Binding a carboxypeptidase regulatory-like domain with a nanobody

The surface covered by this nanobody consisted of several strands and their adjoining loops, with hydrophobic, polar and charged side chains close together. It belonged to a carboxypeptidase regulatory-like domain-containing protein from an Acidobacteriota bacterium. All structures and outcomes here were computed, not measured, and may be mistaken.

Target sequence: MKSAKRFSTLLVSWLIACQSPTAPINTSQVYGRLAGLVTIGPNCPVQQPGQPCPTPPSAYTLRKILVYDEQRTRLLHTVDIDTQGLYAIDLVPARYLVDLKGAGLDRSSDVPKIVEIHANSVTTVNIVIDTGLR

Starting nanobody: DVQLQESGGGSVQAGGSLTLSCTASGLNTGRSLMGWYRQAPGKERELIATIVGTGRAFYKDSVQGRFIITRDNTGDNTKSTVTLQMNRLKPEDTAVYYCNTLDVPHNVETWGQGTRVTVSS

Modelled complex:
């Protein structure tokens, strides 16, 4: 009597990774804040004595703050600037590249800038925009 | 020089409400962030809410919908009162709460003395 040994390899797939990647859980994320003051000028081509040329509130709405991943491969956020020149956004702690979507001949030496956002804190990036008006 | 004066706080049972207040003077209201941090015993200080001079508010997710920050500016843009209405309080909200101001152009912070909040189950 030859008992044929049946090779039943029960491949019990050890799902060692029982961690299925689930859909993102909408739980509390830890954030830091990016904030800054935007200043815009000159606002007039010729400055006259006693004639101030303040930044109109509408000048801020023409410009945006851009937040990219550190390598500038993806635009993550476009941030509005309020009527006082402040901008702010909550970000997951990481390194980002901050840039300006300017208007006209805008230049700024403050951007592009790599910043590190830390949990539970505010990181400031102040941005001076040279309009090119001379 | 920014001067801060905090008030409010105390003890409540879970589900209760408290209001914190912070008056800042000697700041430029249009160019400052004000807000609240908290620190529970044995934990790192955490940023929970921020408000800009124009009234736009930002919240940590864990307090979003329960806490309401508001800001009232007076004194020719040199004085602000910030109020934190804390609703549906949980034992996890037990902490010392600190008012904070940030002068954004100069990156200068000023801190309150701290206000104890205790939420019992």

Residues are numbered sequentially along each chain, without an antibody scheme. Each variant was compared with the parent sequence, the best design up to that point.

The first variant combined Ser32→Thr and Leu33→Val in CDR1 with Thr54→Asp in CDR2. Ser32 had grazed target Leu86, Leu33 had grazed target Ala35 and Val122, and Thr54 had hydrogen-bonded to target Asp82. Carrying these edits, the binder was predicted to bind better, and it became the parent sequence. Val33 settled against target Arg33, Leu86 and Ala88, while Thr32 added nothing evident. Asp54 put like charges together at target Asp82, so the better fit of valine may have outweighed a cost there.

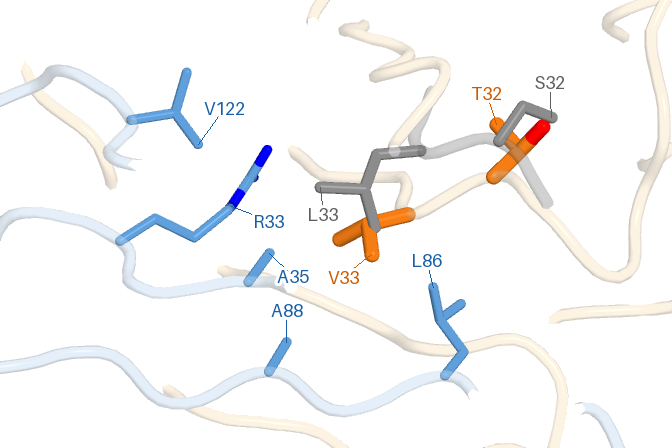
Leu33→Val and Ser32→Thr near target Arg33, Leu86 and Ala88, with old side chains gray, new ones orange and target residues blue. Each close-up shows one of several predicted models, with close polar atoms joined by dashes; the text follows the consensus of the predictions, so the two can differ.

Gly53→Ser and Phe58→Ser came next, both in CDR2. Gly53 had lightly touched target Asp82 and Leu86, and Phe58 had lain against target Ala88, Ile89 and Asp90. For binding, the pair was predicted to be beneficial, and both edits were kept. Ser58 hydrogen-bonded to target Asp90, and the backbones of Ser53 and Asp54 bonded to target Asp82. A hydroxyl plausibly suited the carboxylate of Asp90 better than a ring, though neither edit was tested alone.

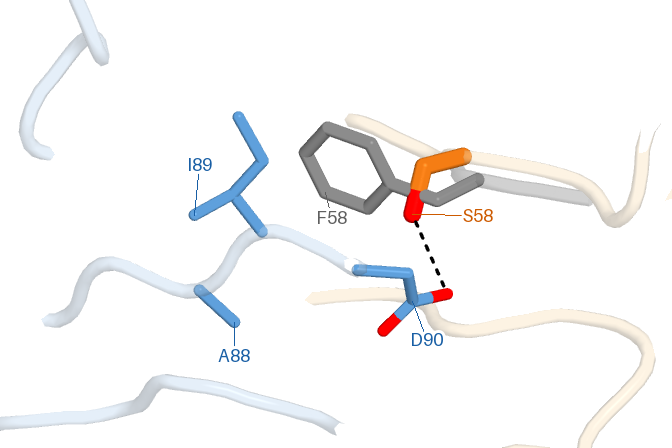
Phe58→Ser beside target Ala88, Ile89 and Asp90.

Ser53→Asn was paired with Asn107→Thr in CDR3. The old residues had hydrogen-bonded to target Asp82 and Thr124, respectively. The edits spared predicted affinity without improving it, and the parent sequence stayed. Both bonds survived, suggesting that these compact polar residues could stand in for one another.

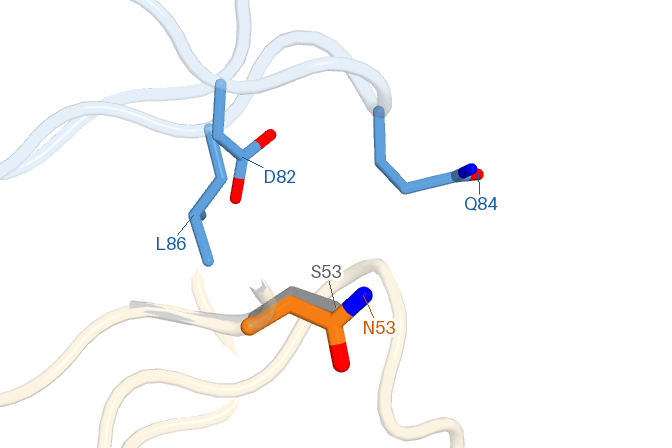
Ser53→Asn near target Asp82, Gln84 and Leu86.

Ser53→Arg alone changed the same residue, whose backbone bonded to target Asp82. With it, the binder was expected to bind worse, and the edit was dropped. Arg53 only brushed target Asp82 and Gln84, and neighboring Asp54 lost its bonds to target Asp82 and Thr83. The long side chain probably disturbed the loop, and no salt bridge formed to compensate.

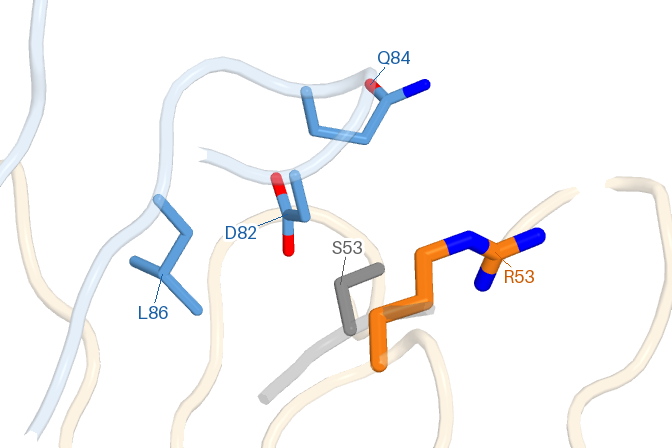
Ser53→Arg near target Asp82, Gln84 and Leu86.

Another variant joined Val33→Ile, Arg56→Lys in CDR2 and Val104→His in CDR3. Val33 had rested on target Arg33, Leu86 and Ala88, Arg56 had engaged target Asp80, Ile81 and Asp82, and Val104 had covered target Gly36, Leu37 and Leu86. For modelled binding, the set was strongly detrimental and was discarded. Ile33 made only glancing contacts, Lys56 retained just Asp80, and His104 left Leu37 while reaching target Ala35 and Thr124. Larger residues at the two valine sites may have spoiled a close fit.

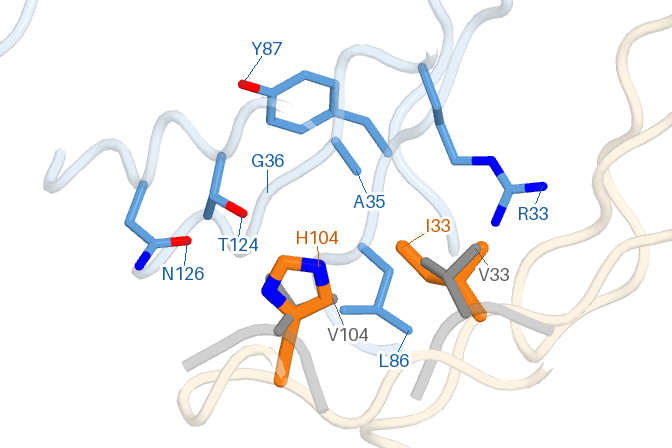
Val104→His and Val33→Ile near target Arg33, Ala35, Gly36 and Leu86.

Ser58→Arg was combined with Leu102→Lys and Asn107→Phe in CDR3. Ser58 and Asn107 had hydrogen-bonded to target Asp90 and Thr124, and Leu102 had leaned on target Val122. These edits severely compromised predicted affinity and were rejected. No reliable binding mode emerged, so the cause was uncertain. Placing a charge against valine or replacing small hydrogen-bonding groups with bulky ones could each have contributed.

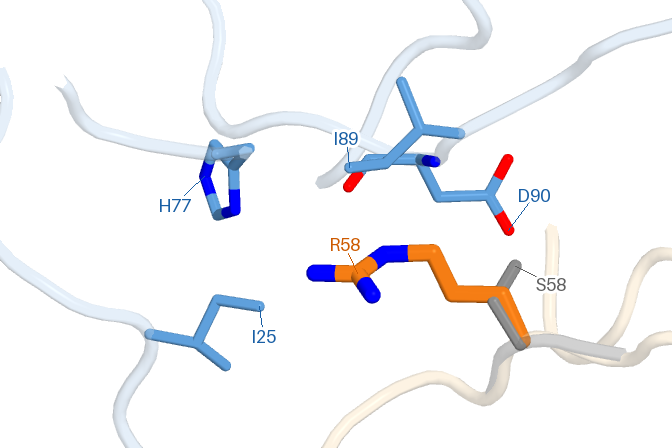
Ser58→Arg near target Ile89 and Asp90, with the variant laid onto the earlier design's pose.

Thr32→Leu was tried with Thr50→Met in CDR2. Thr32 had skimmed target Leu86, whereas Thr50 had hydrogen-bonded to both target Arg33 and Asp90. Carrying the pair, the binder was predicted to bind far worse, and the parent sequence stood. The complex could not be modelled with confidence. Methionine lacks the hydroxyl that could serve both charged partners, a plausible but unisolated cause.

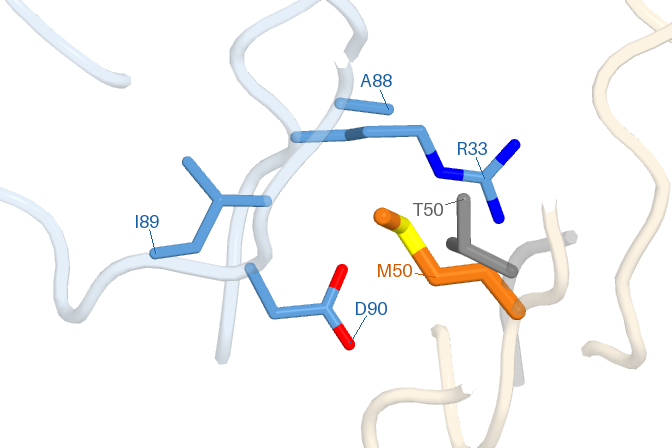
Thr50→Met beside target Arg33 and Asp90.

Val33→Tyr and Asp54→Arg followed. Val33 had fitted against target Arg33, Leu86 and Ala88, and Asp54 had bonded to target Asp82 and Thr83 despite its like charge. For binding, the combination was computed to be highly detrimental and was set aside. Its placement on the target was uncertain. Tyrosine may have been too large for the valine site, masking any benefit of reversing the charge.

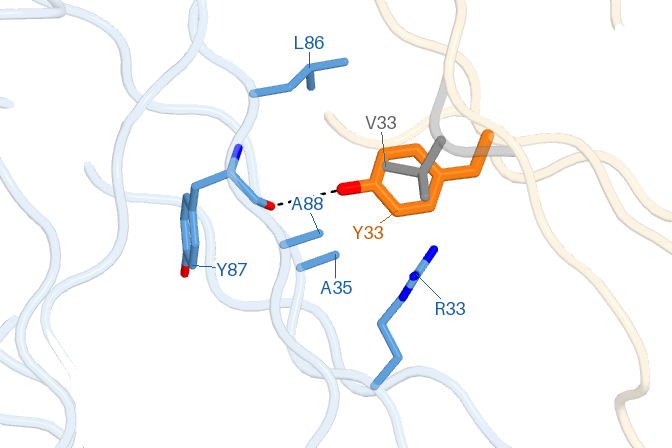
Val33→Tyr near target Arg33, Leu86 and Ala88.

Pro105→Arg changed a CDR3 residue that had only slight contact with target Leu37 and Asn126. The edit boosted predicted affinity and entered the parent sequence. Arg105 itself merely grazed Asn126, but neighboring Val104 gained contact with target Ala35 and a backbone hydrogen bond to Asn126. Removing the rigid proline may have let the loop seat better.

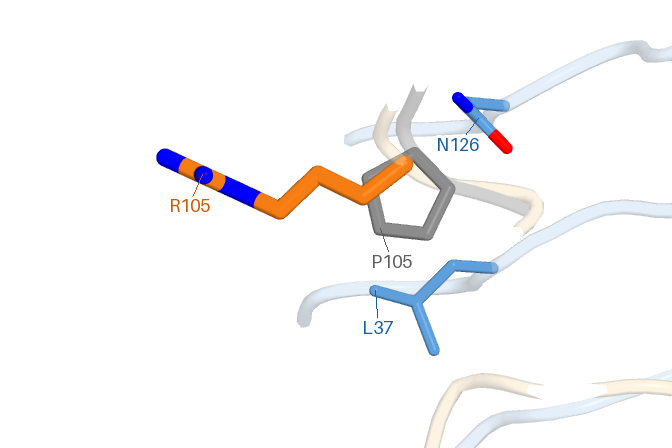
Pro105→Arg near target Leu37 and Asn126.

Leu102→Phe, His106→Lys and Asn107→Asp altered CDR3 together. Leu102 had contacted target Val122, His106 had no steady partner, and Asn107 had bonded to target Thr124. With these edits, the binder was expected to bind like the parent sequence, which was retained. Phe102 still met Val122, Lys106 stayed free, and Asp107 lost the hydrogen bond. A new salt bridge between binder Arg56 and target Asp80 may have offset that loss.

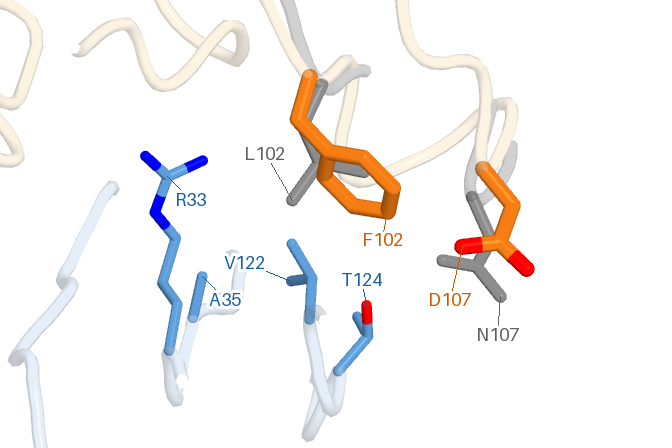
Leu102→Phe and Asn107→Asp near target Val122 and Thr124.

Thr50→Ser and Arg56→Gly both shortened CDR2 side chains. Thr50 had bonded to target Arg33 and Asp90, and Arg56 had touched target Asp80 and Asp82 and bonded to the backbone of Ile81. For predicted binding, the pair was beneficial and was carried forward. Ser50 kept both bonds and added one from its backbone to Asp90. Binder Ser58 shifted its bond to the Asp90 backbone and met target Ile89, while Gly56 had no steady contact. CDR2 may have settled closer to that strand, making the arginine's contacts dispensable.

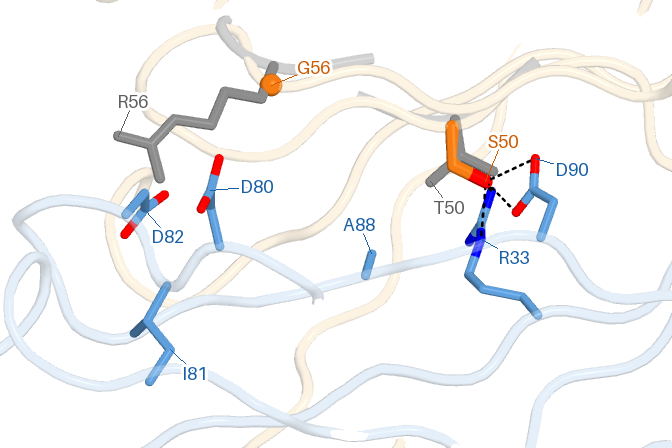
Thr50→Ser and Arg56→Gly with target Arg33, Asp80, Asp82 and Asp90.

Gly30→Val and Val33→Ile enlarged CDR1 side chains. Gly30 had brushed target Leu37, Gln84 and Leu86, and Val33 had sat against target Arg33, Leu86 and Ala88. The edits sharply compromised modelled affinity and were not kept. Val30 met Gln84, but Ile33 held only Arg33. Both variants containing Ile33 had loosened this contact patch, suggesting little spare room, although each carried other edits.

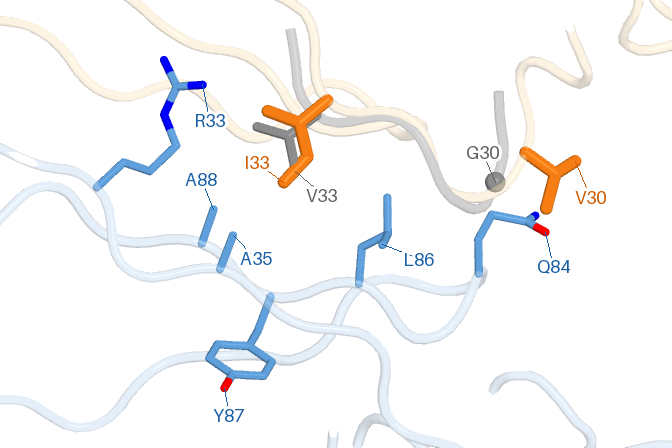
Val33→Ile and Gly30→Val near target Arg33, Gln84, Leu86 and Ala88.

Ser53→Leu accompanied Val104→Tyr. The Ser53 backbone had bonded to target Asp82, while Val104 had nestled among target Ala35, Gly36, Leu37, Leu86 and Thr124 and bonded to Asn126. Carrying both, the binder was predicted to bind far worse, and they were dropped. No dependable complex was obtained. Added bulk at either site could have been responsible.

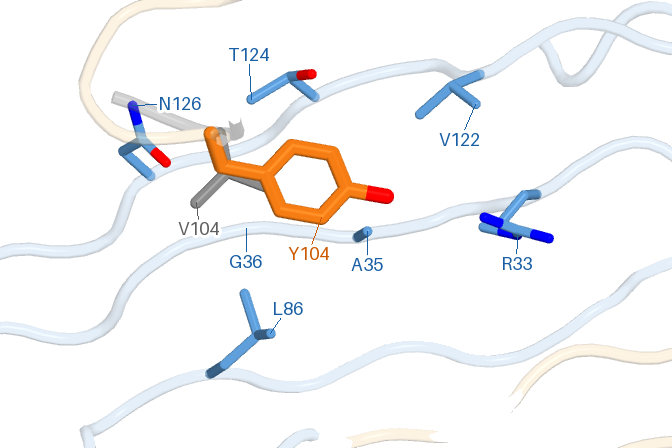
Val104→Tyr near target Ala35, Gly36, Leu86 and Thr124.

Ser50→Pro and Ser53→Lys replaced the serine bonded to target Arg33 and Asp90 and the one bonded to target Asp82. For binding, the pair was predicted to be strongly detrimental and was rejected. Lys53 kept its backbone bond and reached target Gln84. Pro50 touched Arg33 and Asp90 but bonded to neither. Proline has no hydroxyl or backbone NH, which probably mattered here.

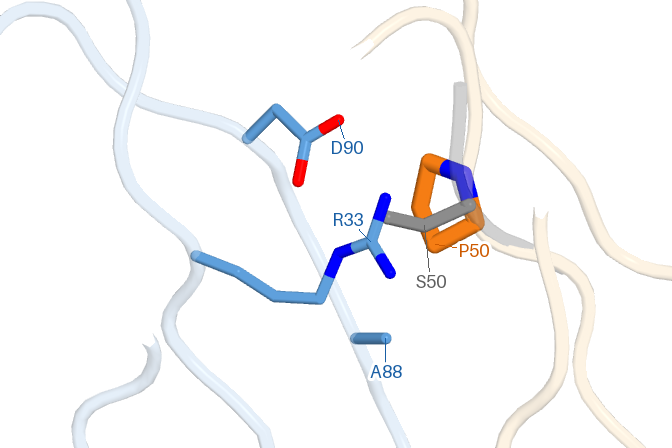
Ser50→Pro beside target Arg33, Ala88 and Asp90.

Thr32→Ile, Tyr59→Ile in CDR2 and Val104→Thr were made together. Thr32 had grazed target Leu86, Tyr59 had grazed target Tyr31 and Asp90, and Val104 had occupied the patch around target Gly36. The edits compromised predicted affinity, and the parent sequence remained. Ile32 changed little and Ile59 lost contact. Thr104 kept its backbone bond but lost target Ala35, Leu37 and Thr124. Since threonine matches valine in size, its polarity may have been the drawback.

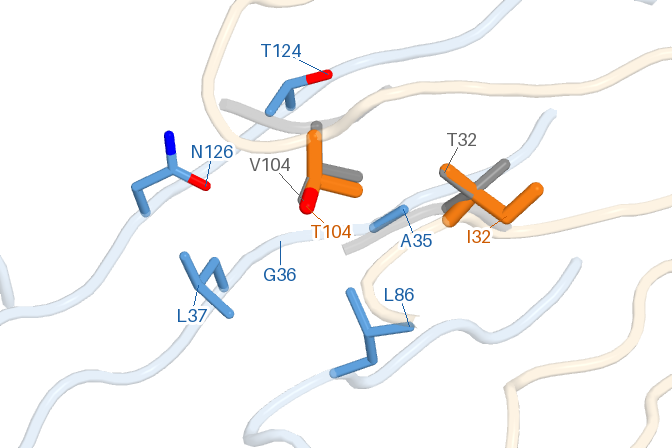
Val104→Thr and Thr32→Ile near target Gly36, Leu37 and Leu86.

The best design overall carried Ser32→Thr, Leu33→Val, Thr50→Ser, Gly53→Ser, Thr54→Asp, Arg56→Gly, Phe58→Ser and Pro105→Arg. It was predicted to bind far better than the start, with a confidently modelled interface.

Final nanobody: DVQLQESGGGSVQAGGSLTLSCTASGLNTGRTVMGWYRQAPGKERELIASIVSDGGASYKDSVQGRFIITRDNTGDNTKSTVTLQMNRLKPEDTAVYYCNTLDVRHNVETWGQGTRVTVSS

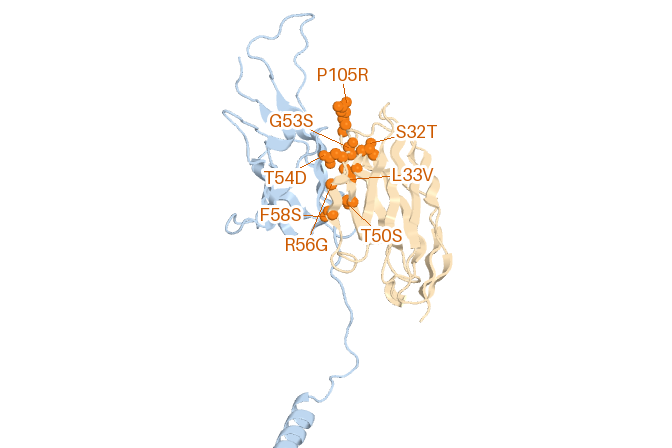
The final complex, with the target pale blue, the binder pale orange and side chains that differ from the start shown as orange spheres.

The predictions favored compact hydrophobic residues over the target's strands: valine at binder 33, 52 and 104 around target Leu86, and leucine or phenylalanine at 102 against target Val122. They favored small polar residues elsewhere: serine at binder 50 between target Arg33 and Asp90, serine at 58 beside Asp90, serine or asparagine at 53 by target Asp82, and asparagine or threonine at 107 for target Thr124. Arginine was preferred to proline at 105. Framework Leu47, Lys60 and Asp61, never edited, extended the interface around target Tyr31.

The predictions argued against long side chains at binder 53, losing the hydroxyl at 50, enlarging 33, and bulk or polarity at 104, though only the arginine at 53 was tested alone. Adding positive charge near the target's aspartates never came with a predicted gain, so close fit and short hydrogen bonds appeared the better guide.